Side-chain replacements in a nanobody against a DUF1573 protein

The target was a DUF1573 domain-containing protein from Bacteroidota.

Target sequence: MDFNNNADQMEAAATPEFSGPTTSISFTKTNHDFGTLKEGIRVNEKFKFTNTGSEPLIITNAKGSCGCTVPDYPRNPIPPGGTGEIVVEYNSTNRSGNVTNTVTITANTQPAETTLRISANVVKES

Starting nanobody, numbered sequentially along the chain: QVQLVESGGGLVQPGGSLRLSCAASGSILNILWKGWYRQAPGKQRELVAHITQGGETYYADSVKGRFTISRDNAKNTVYLQMNSLKPEDTAVYYCNEWRLKRDPKDPGKPKLYWSWGQGTQVTVSS

A model of the two together, with the target as the first chain:
Amino acid sequence: MDFNNNADQMEAAATPEFSGPTTSISFTKTNHDFGTLKEGIRVNEKFKFTNTGSEPLIITNAKGSCGCTVPDYPRNPIPPGGTGEIVVEYNSTNRSGNVTNTVTITANTQPAETTLRISANVVKES
Amino acid sequence: QVQLVESGGGLVQPGGSLRLSCAASGSILNILWKGWYRQAPGKQRELVAHITQGGETYYADSVKGRFTISRDNAKNTVYLQMNSLKPEDTAVYYCNEWRLKRDPKDPGKPKLYWSWGQGTQVTVSS
Repeated sequence: MDFNNNADQMEAAATPEFSGPTTSISFTKTNHDFGTLKEGIRVNEKFKFTNTGSEPLIITNAKGSCGCTVPDYPRNPIPPGGTGEIVVEYNSTNRSGNVTNTVTITANTQPAETTLRISANVVKES
Repeated sequence: QVQLVESGGGLVQPGGSLRLSCAASGSILNILWKGWYRQAPGKQRELVAHITQGGETYYADSVKGRFTISRDNAKNTVYLQMNSLKPEDTAVYYCNEWRLKRDPKDPGKPKLYWSWGQGTQVTVSS
């Protein structure tokens, strides 16, 4: 950490994203297969993680690759050794066949982005 | 803009106590977290304690049971009560704040900012 940074130097236009202290995040899994799903349902899965570094872990965003994939993440910092969950909901409406979608987690880590993956085989009933 | 001003450092005998204060002035929006770091000569800085906006606290193992972080939101001030001080606690102590700012033009890519004070010297010596 550069101790010469202060509030006046941290204005949005002049301050680099994630140039401060970093930590590390470890997920117990980064992939989940929902298997065969009917079209038109909602399912979810929790992706558990641990802050394995020595700084607070701050998740600043979580974004799905499509509107059908919606993540939820903790807004409070996670202390060193602390745990949390990313809850990912998948909506199979207007989908069919084998699908793979991602969730990108942005945090004060190196690298700043971590990718989670879900998959499913969506079938329509006739 | 935010200015952080630490006070309360000084020379104290082993087993003694000090209370550090960190007053924030200026615009203090979007604060996620306030904390204390310290840096001894020839060593890397380390996180000592933090308190979240919701009041959750964290302490480094080396200070648990001896140090207490607290805040007074009406005064925009965070405190570090340091009891049972040891020579190993000798360091410059820095107040720190983490802030999250979301750009209305790009709300999916928030920026994480941090602010530091100038530091206050704590010396534990007979």

Every structure and binding effect described here was predicted by computation, and none was measured.

The first design carried Lys109Leu/Tyr113Gly and was predicted to be neutral relative to the starting nanobody, our initial reference. In the binder's CDR3 loop, Tyr113 had rested against target Thr15, whereas glycine found no lasting partner. Position 109 merely went from grazing target Glu17 to grazing Asn61. The binder shifted and lost hydrogen bonds to target Thr60, Asn61 and Tyr73, so the contacts did not explain the even result. The reference stayed.

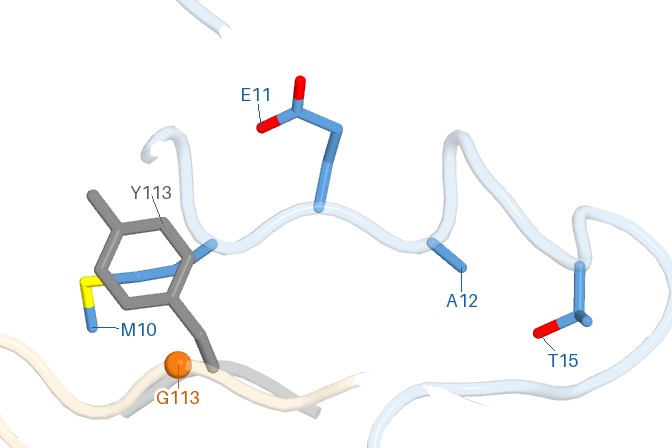
Tyr113Gly, with the old side chain in gray, the new residue in orange, and target Met10, Glu11, Ala12 and Thr15 in blue. In every panel, a dashed line is a polar contact in that particular model; the discussion ignores those that don't recur across predictions.

Leu100Gly/Tyr113Ile underperformed in silico and was dropped. In the reference, binder Leu100 lay against target Thr60, and Tyr113 against Thr15. The variant could not be placed reliably, leaving its contacts unknown. Glycine at 100 may have removed useful packing and loosened CDR3, but its effect could not be separated from that of the isoleucine.

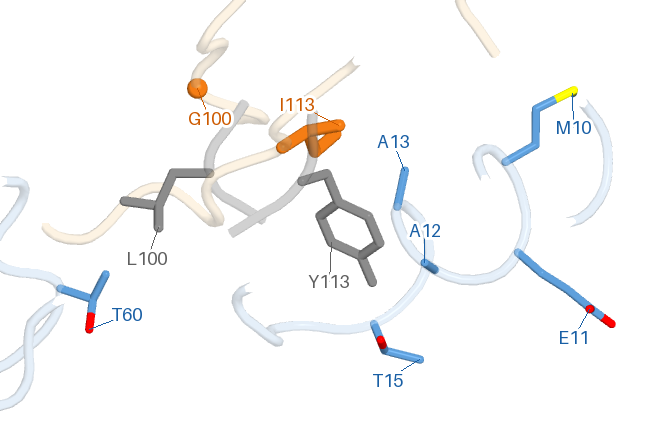
Leu100Gly/Tyr113Ile, with target residues including Glu11, Thr15 and Thr60.

For Trp33Tyr/Leu112Pro, the predicted effect was neutral, and the reference was kept. In CDR1, tyrosine preserved the tryptophan's contacts with target Pro56 and Pro77 and added Ile58. Binder Leu112 had touched target Phe18 and Ile58, while proline met Thr60 instead. As the binder moved, its Leu100 and Arg102 lost contacts with Thr60, and Trp116 took over from Trp98 at target Pro21. Gains and losses may have cancelled.

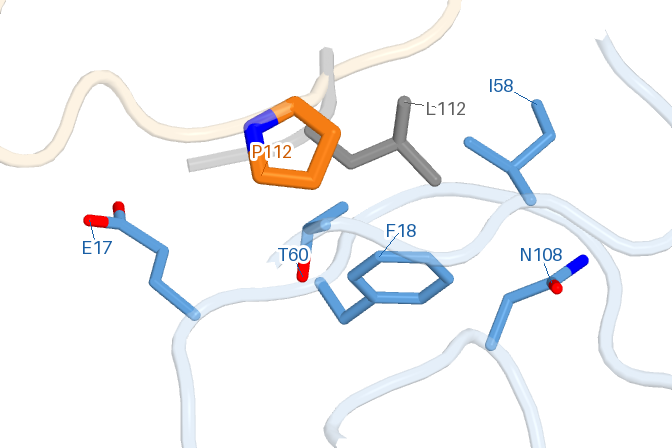
Leu112Pro near target Phe18, Ile58 and Thr60.

Leu112Lys/Ser115Ala was predicted to destabilize the complex and was set aside. Binder Ser115 had no persistent partner, but Leu112 had covered the nonpolar target residues Phe18 and Ile58. Burying a charged lysine there would plausibly be costly, although the variant gave no dependable structure against which to check that idea.

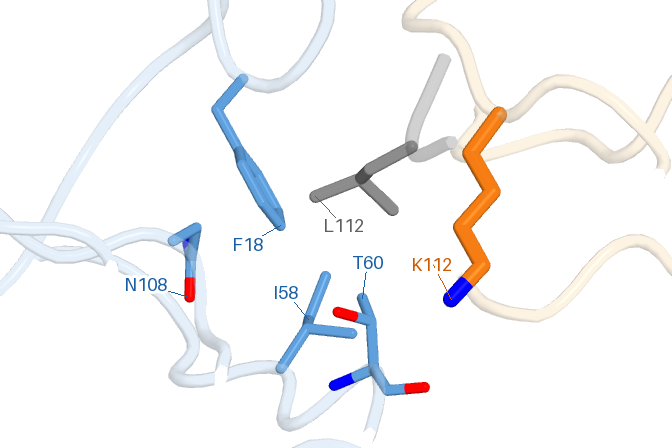
Leu112Lys laid onto the reference pose, beside target Phe18, Ile58 and Thr60.

The design with Thr52Asn/Arg99Ile performed about as well as the reference in silico and was not adopted. In CDR2, Thr52 had leaned on target Pro77, while binder Arg99 had no regular contact. The variant's position on the target was uncertain, so the tie was weak evidence that either replacement was tolerated.

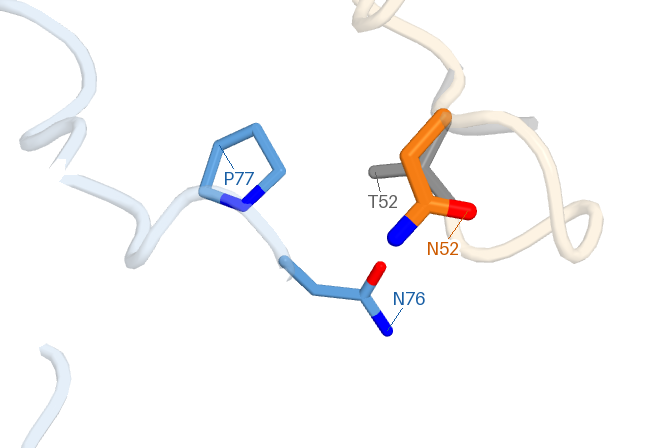
Thr52Asn laid onto the reference pose, beside target Asn76 and Pro77.

Trp98Leu/Arg102Asp was predicted to be neutral, leaving the reference in place. Leucine kept the tryptophan's contact with target Ile58 but not with Pro21. Binder Arg102 had hydrogen-bonded to target Tyr73 and the Thr60 backbone, and aspartate did neither. The salt bridge from binder Arg45 to target Glu55 also vanished as the pose changed. However, Arg102 had sat near the positive target Arg75, and relief of that repulsion may have offset the losses.

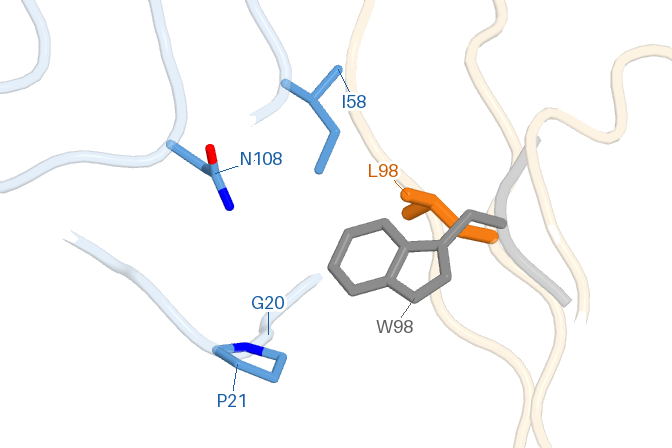
Trp98Leu with target Gly20, Pro21 and Ile58.

With Gly108Leu/Leu112Ala, the predicted effect was negative, and neither replacement was kept. The backbone of binder Gly108 had hydrogen-bonded to target Asn61, and Leu112 had reached target Phe18 and Ile58. No trustworthy pose emerged. Alanine may have been too short for that nonpolar patch, or leucine may have restricted a loop shape that glycine allowed.

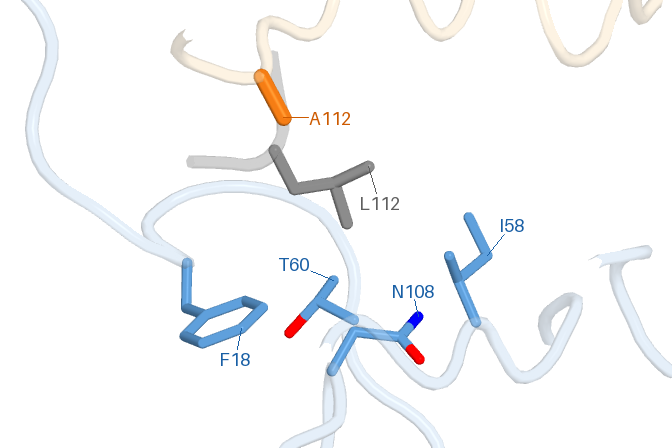
Leu112Ala overlaid on the reference pose, with target Phe18, Ile58 and Thr60.

Leu32Tyr/Trp114Arg came out level in silico, so the reference stood. Binder Leu32 had contacted target Ile58, and Trp114 had spread across target Met10, Ser19 and Gly20. Exchanging a large aromatic group for a charged one is a substantial change, but without a reliable model of this complex, the even outcome remained unexplained.

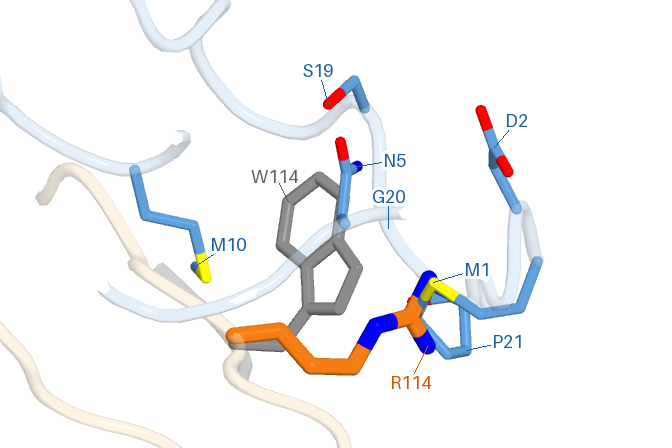
Trp114Arg overlaid on the reference pose, with target Met10, Ser19, Gly20 and Pro21.

Tyr58Trp/Gly108Asn was predicted to stabilize the complex and became the reference. In CDR2, tryptophan lay against target Pro79 and Pro80, as tyrosine had. Proline rings stack well on aromatic faces, and the broader indole may have covered this pair more fully. Binder Asn108 only brushed target Asn61 and Lys63, where glycine had made a backbone hydrogen bond to Asn61. A shift in pose also brought binder Trp114 onto target Phe18. Neither replacement could be credited alone.

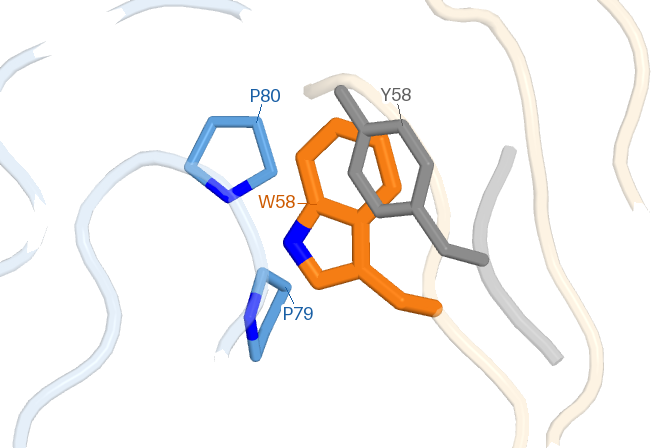
Tyr58Trp beside target Pro79 and Pro80.

Leu29Phe/Trp114Phe outperformed that reference in silico, and both replacements were carried forward. Binder position 29 had no lasting target contact before or after. At 114, phenylalanine retained target Phe18 and Pro21 while giving up Gly20, and framework Leu47 settled against target Pro56. The smaller ring may have let the binder seat itself better, though an indirect effect of Phe29 on CDR1 was also possible.

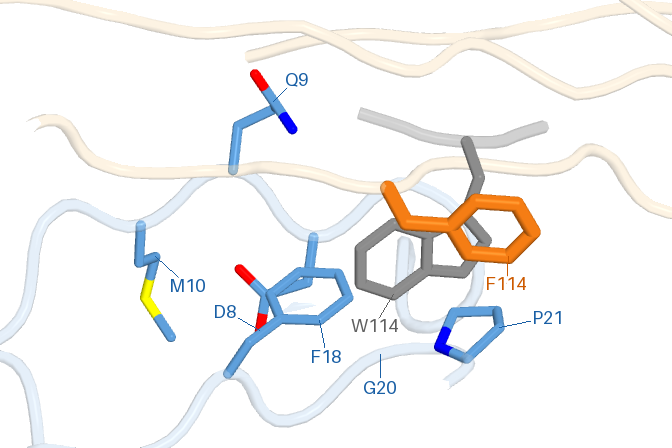
Trp114Phe with target Phe18, Gly20 and Pro21.

The predicted effect of Gly54Asp/Pro107Ser was neutral, and the pair was left behind. Neither original binder residue had engaged the target consistently. Aspartate just skimmed target Asn76, and serine found no partner, which suggested that both positions lay outside the main interface.

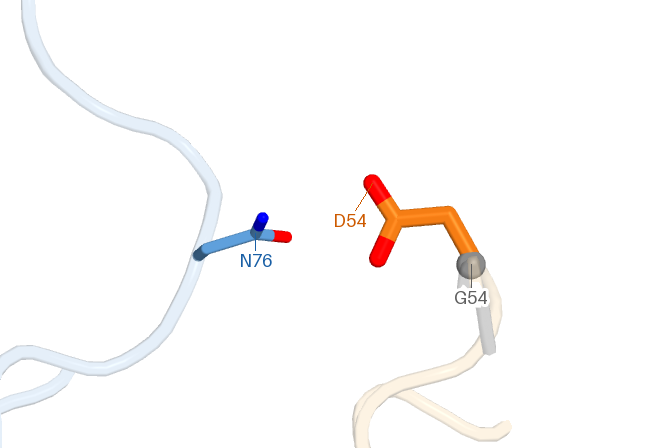
Gly54Asp near target Asn76.

Phe114Asp/Ser115Lys was predicted to be deleterious and was discarded. Binder Phe114 had nestled against target Phe18 and Pro21, whereas aspartate made only glancing contact with Gly20 and Pro21. Position 115 remained unengaged. In the altered pose, binder Trp98 exchanged target Pro56 for Gly20, and Trp116 reached Pro21. A small carboxylate, which prefers to stay hydrated, was probably a poor substitute for the ring, though the lysine may also have contributed.

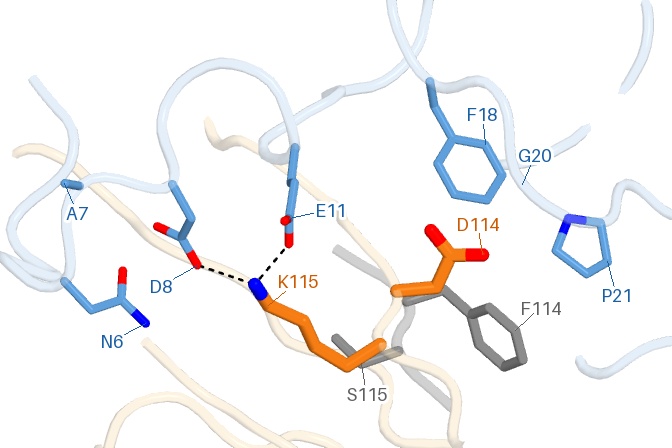
Phe114Asp/Ser115Lys with target Glu11, Phe18, Gly20 and Pro21.

Next, Tyr113Phe/Phe114Tyr underperformed in silico, and the reference was unchanged. Chemically, this design just moved a hydroxyl group from one ring to its neighbor. Binder position 113 lost its hydrogen bond to target Glu11, while Tyr114 kept target Pro21 but traded Phe18 for Phe3. Binder Leu47 also came away from target Pro56. Either the missing hydrogen bond or the changed seating could have been responsible.

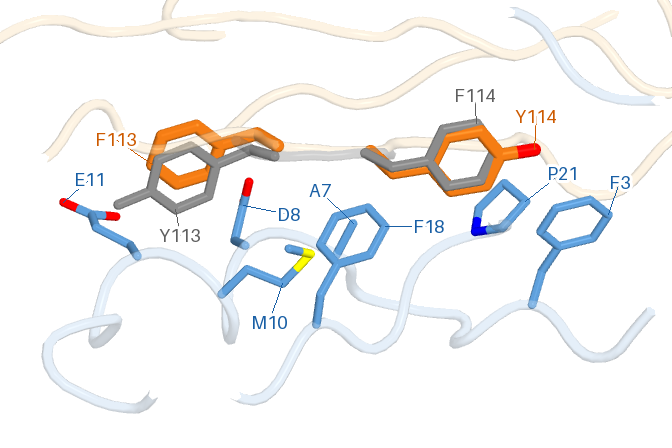
Tyr113Phe/Phe114Tyr with target Phe3, Glu11, Phe18 and Pro21.

Trp33Leu/Trp98Tyr was predicted to be strongly beneficial and became the new reference. Binder Leu33 touched the same target prolines as the tryptophan, Pro56 and Pro77. Tyr98 kept target Pro21, Pro56 and Ile58 while releasing Phe18, and the binder moved so that its His50 also met Pro56. Two bulky indoles may have crowded this patch, with smaller side chains allowing a snugger fit. The modest contact changes did not fully explain so large a gain, or show which replacement mattered more.

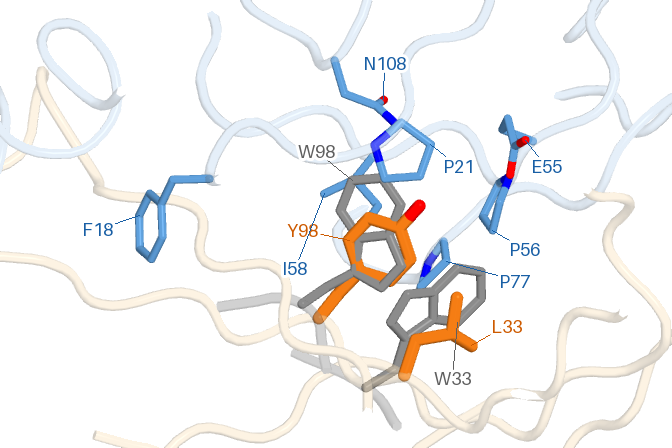
Trp33Leu/Trp98Tyr with target Pro21, Pro56, Ile58 and Pro77.

Gly54Asp/Pro110Gly was predicted neither to stabilize nor to destabilize the complex, and was not retained. Binder Asp54 hydrogen-bonded to target Asn76, where glycine had no partner. At 110, proline's packing against target Thr60 gave way to a hydrogen bond between the two backbones. Binder Asn108 gained hydrogen bonds to target Tyr73 and Arg75, and Lys109 met target Asn61. Such bonds replace bonds to water, and glycine makes a loop costlier to order, which may explain why they brought no net benefit.

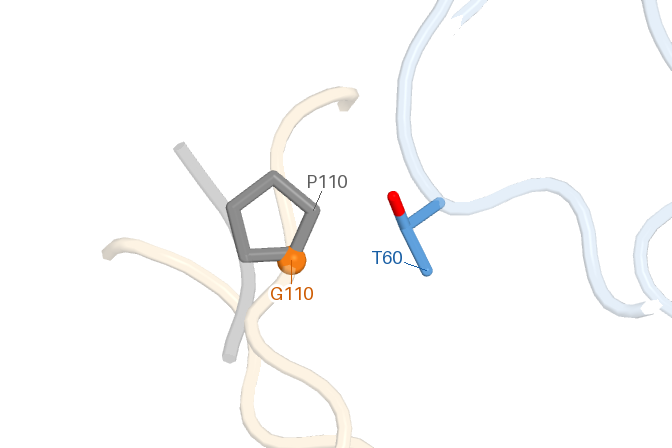
Pro110Gly beside target Thr60, with the old binder laid onto the new pose.

For Tyr113Asn/Phe114Tyr, the predicted effect was negative, so the reference held. Binder Tyr113 had by now only a light touch on target Glu11 and Phe18, and asparagine had no steady partner. Phe114 had contacted target Pro21, while tyrosine stretched from Phe18 to Pro21 and hydrogen-bonded to the Ser19 and Gly20 backbone. These richer contacts did not account for the outcome. Both designs containing Tyr114 had fared worse, but both had also replaced Tyr113.

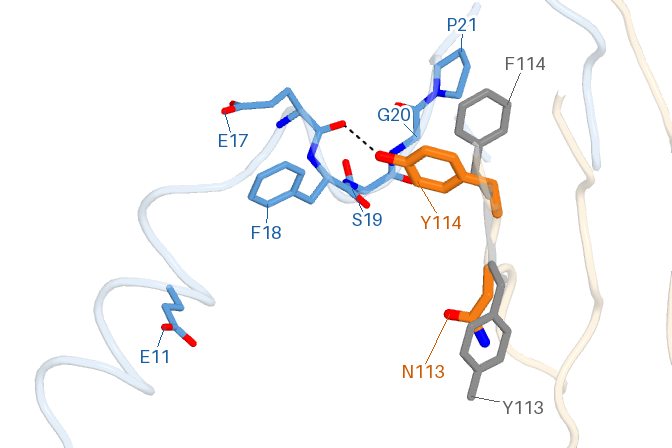
Tyr113Asn/Phe114Tyr with target Glu11, Phe18, Ser19, Gly20 and Pro21.

Tyr98His/Leu100Arg underperformed by a wide margin in silico and was rejected. Histidine kept only target Ile58, losing the tyrosine's contacts with Pro21 and Pro56. Arginine replaced leucine's packing against target Thr60 with a hydrogen bond to the Ile59 backbone. Binder Arg102 no longer sat near target Arg75, but that did not rescue the design. The likely cost was putting more polar side chains where nonpolar surfaces had fitted together.

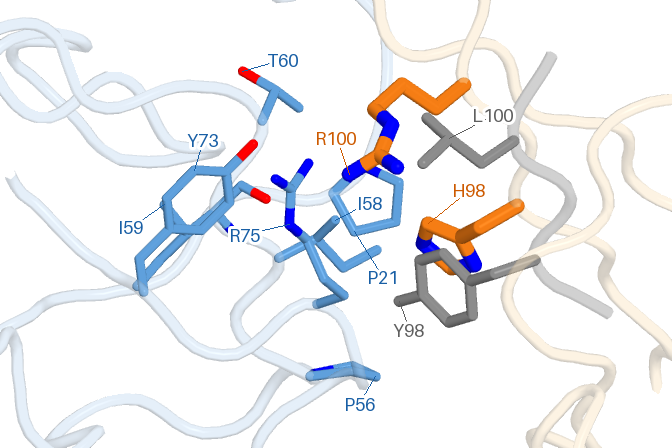
Tyr98His/Leu100Arg with target Pro21, Pro56, Ile58, Ile59 and Thr60.

Leu32Ala/Leu112Pro was predicted to destabilize the complex severely and was not carried forward. Both binder leucines had pressed on target Ile58, with Leu32 also reaching Pro77 and Leu112 reaching Thr60. The variant could not be positioned with confidence. Because Leu112Pro had been part of a neutral design earlier, the damage may have come from shortening Leu32, from withdrawing both leucines together, or from proline fitting this later interface less well.

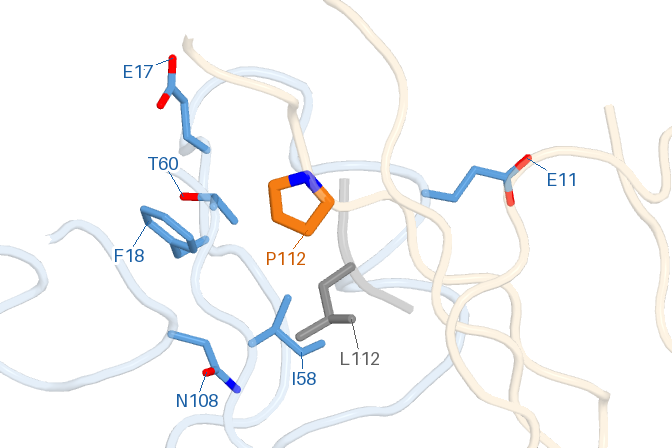
Leu112Pro with target residues including Phe18, Ile58 and Thr60.

The best design overall was therefore the one carrying Leu29Phe/Trp33Leu/Tyr58Trp/Trp98Tyr/Gly108Asn/Trp114Phe. It far outperformed the starting nanobody in silico, and its interface was predicted with confidence.

Final sequence: QVQLVESGGGLVQPGGSLRLSCAASGSIFNILLKGWYRQAPGKQRELVAHITQGGETWYADSVKGRFTISRDNAKNTVYLQMNSLKPEDTAVYYCNEYRLKRDPKDPNKPKLYFSWGQGTQVTVSS

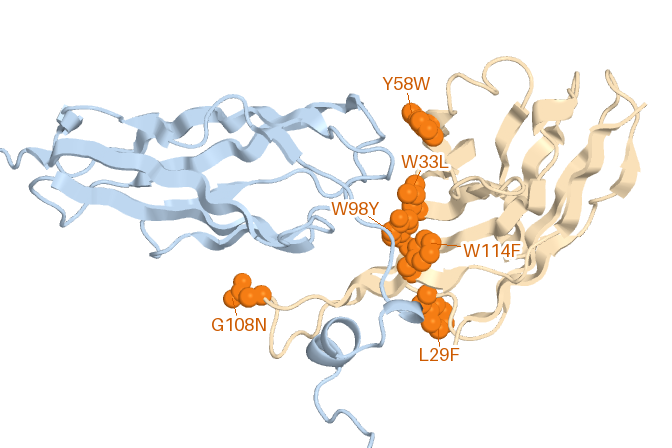
The final complex, with the target in pale blue, the binder in pale orange, and side chains that differ from the start as orange spheres.

Taken together, the predictions favored a binder that covered the target's proline-rich, largely nonpolar surface with side chains of fitting size. Around target Pro21, Pro56, Ile58 and Pro77, that meant binder leucines at 32, 33 and 112, tyrosine at 98 and phenylalanine at 114, several of them smaller than the starting residues. Target Pro79 and Pro80 accommodated a broad tryptophan at binder position 58, flanked by Leu47 and His50, while binder Leu100 and Pro110 covered target Thr60. The best model also held hydrogen bonds from binder Tyr37 to target Glu55, from Arg102 to target Tyr73 and the Thr60 backbone, and from the binder's Asn108 backbone to target Asn61.

The predictions disfavored designs that cut back the binder's leucines to Ala32, Gly100 or Ala112, introduced the polar or charged His98, Arg100, Lys112 or Asp114, or combined Tyr114 with the loss of Tyr113. Since replacements always came in pairs, each single-position preference remained an inference. Across the series, the predictions favored well-fitted nonpolar packing over extra bulk or additional hydrogen bonds alone.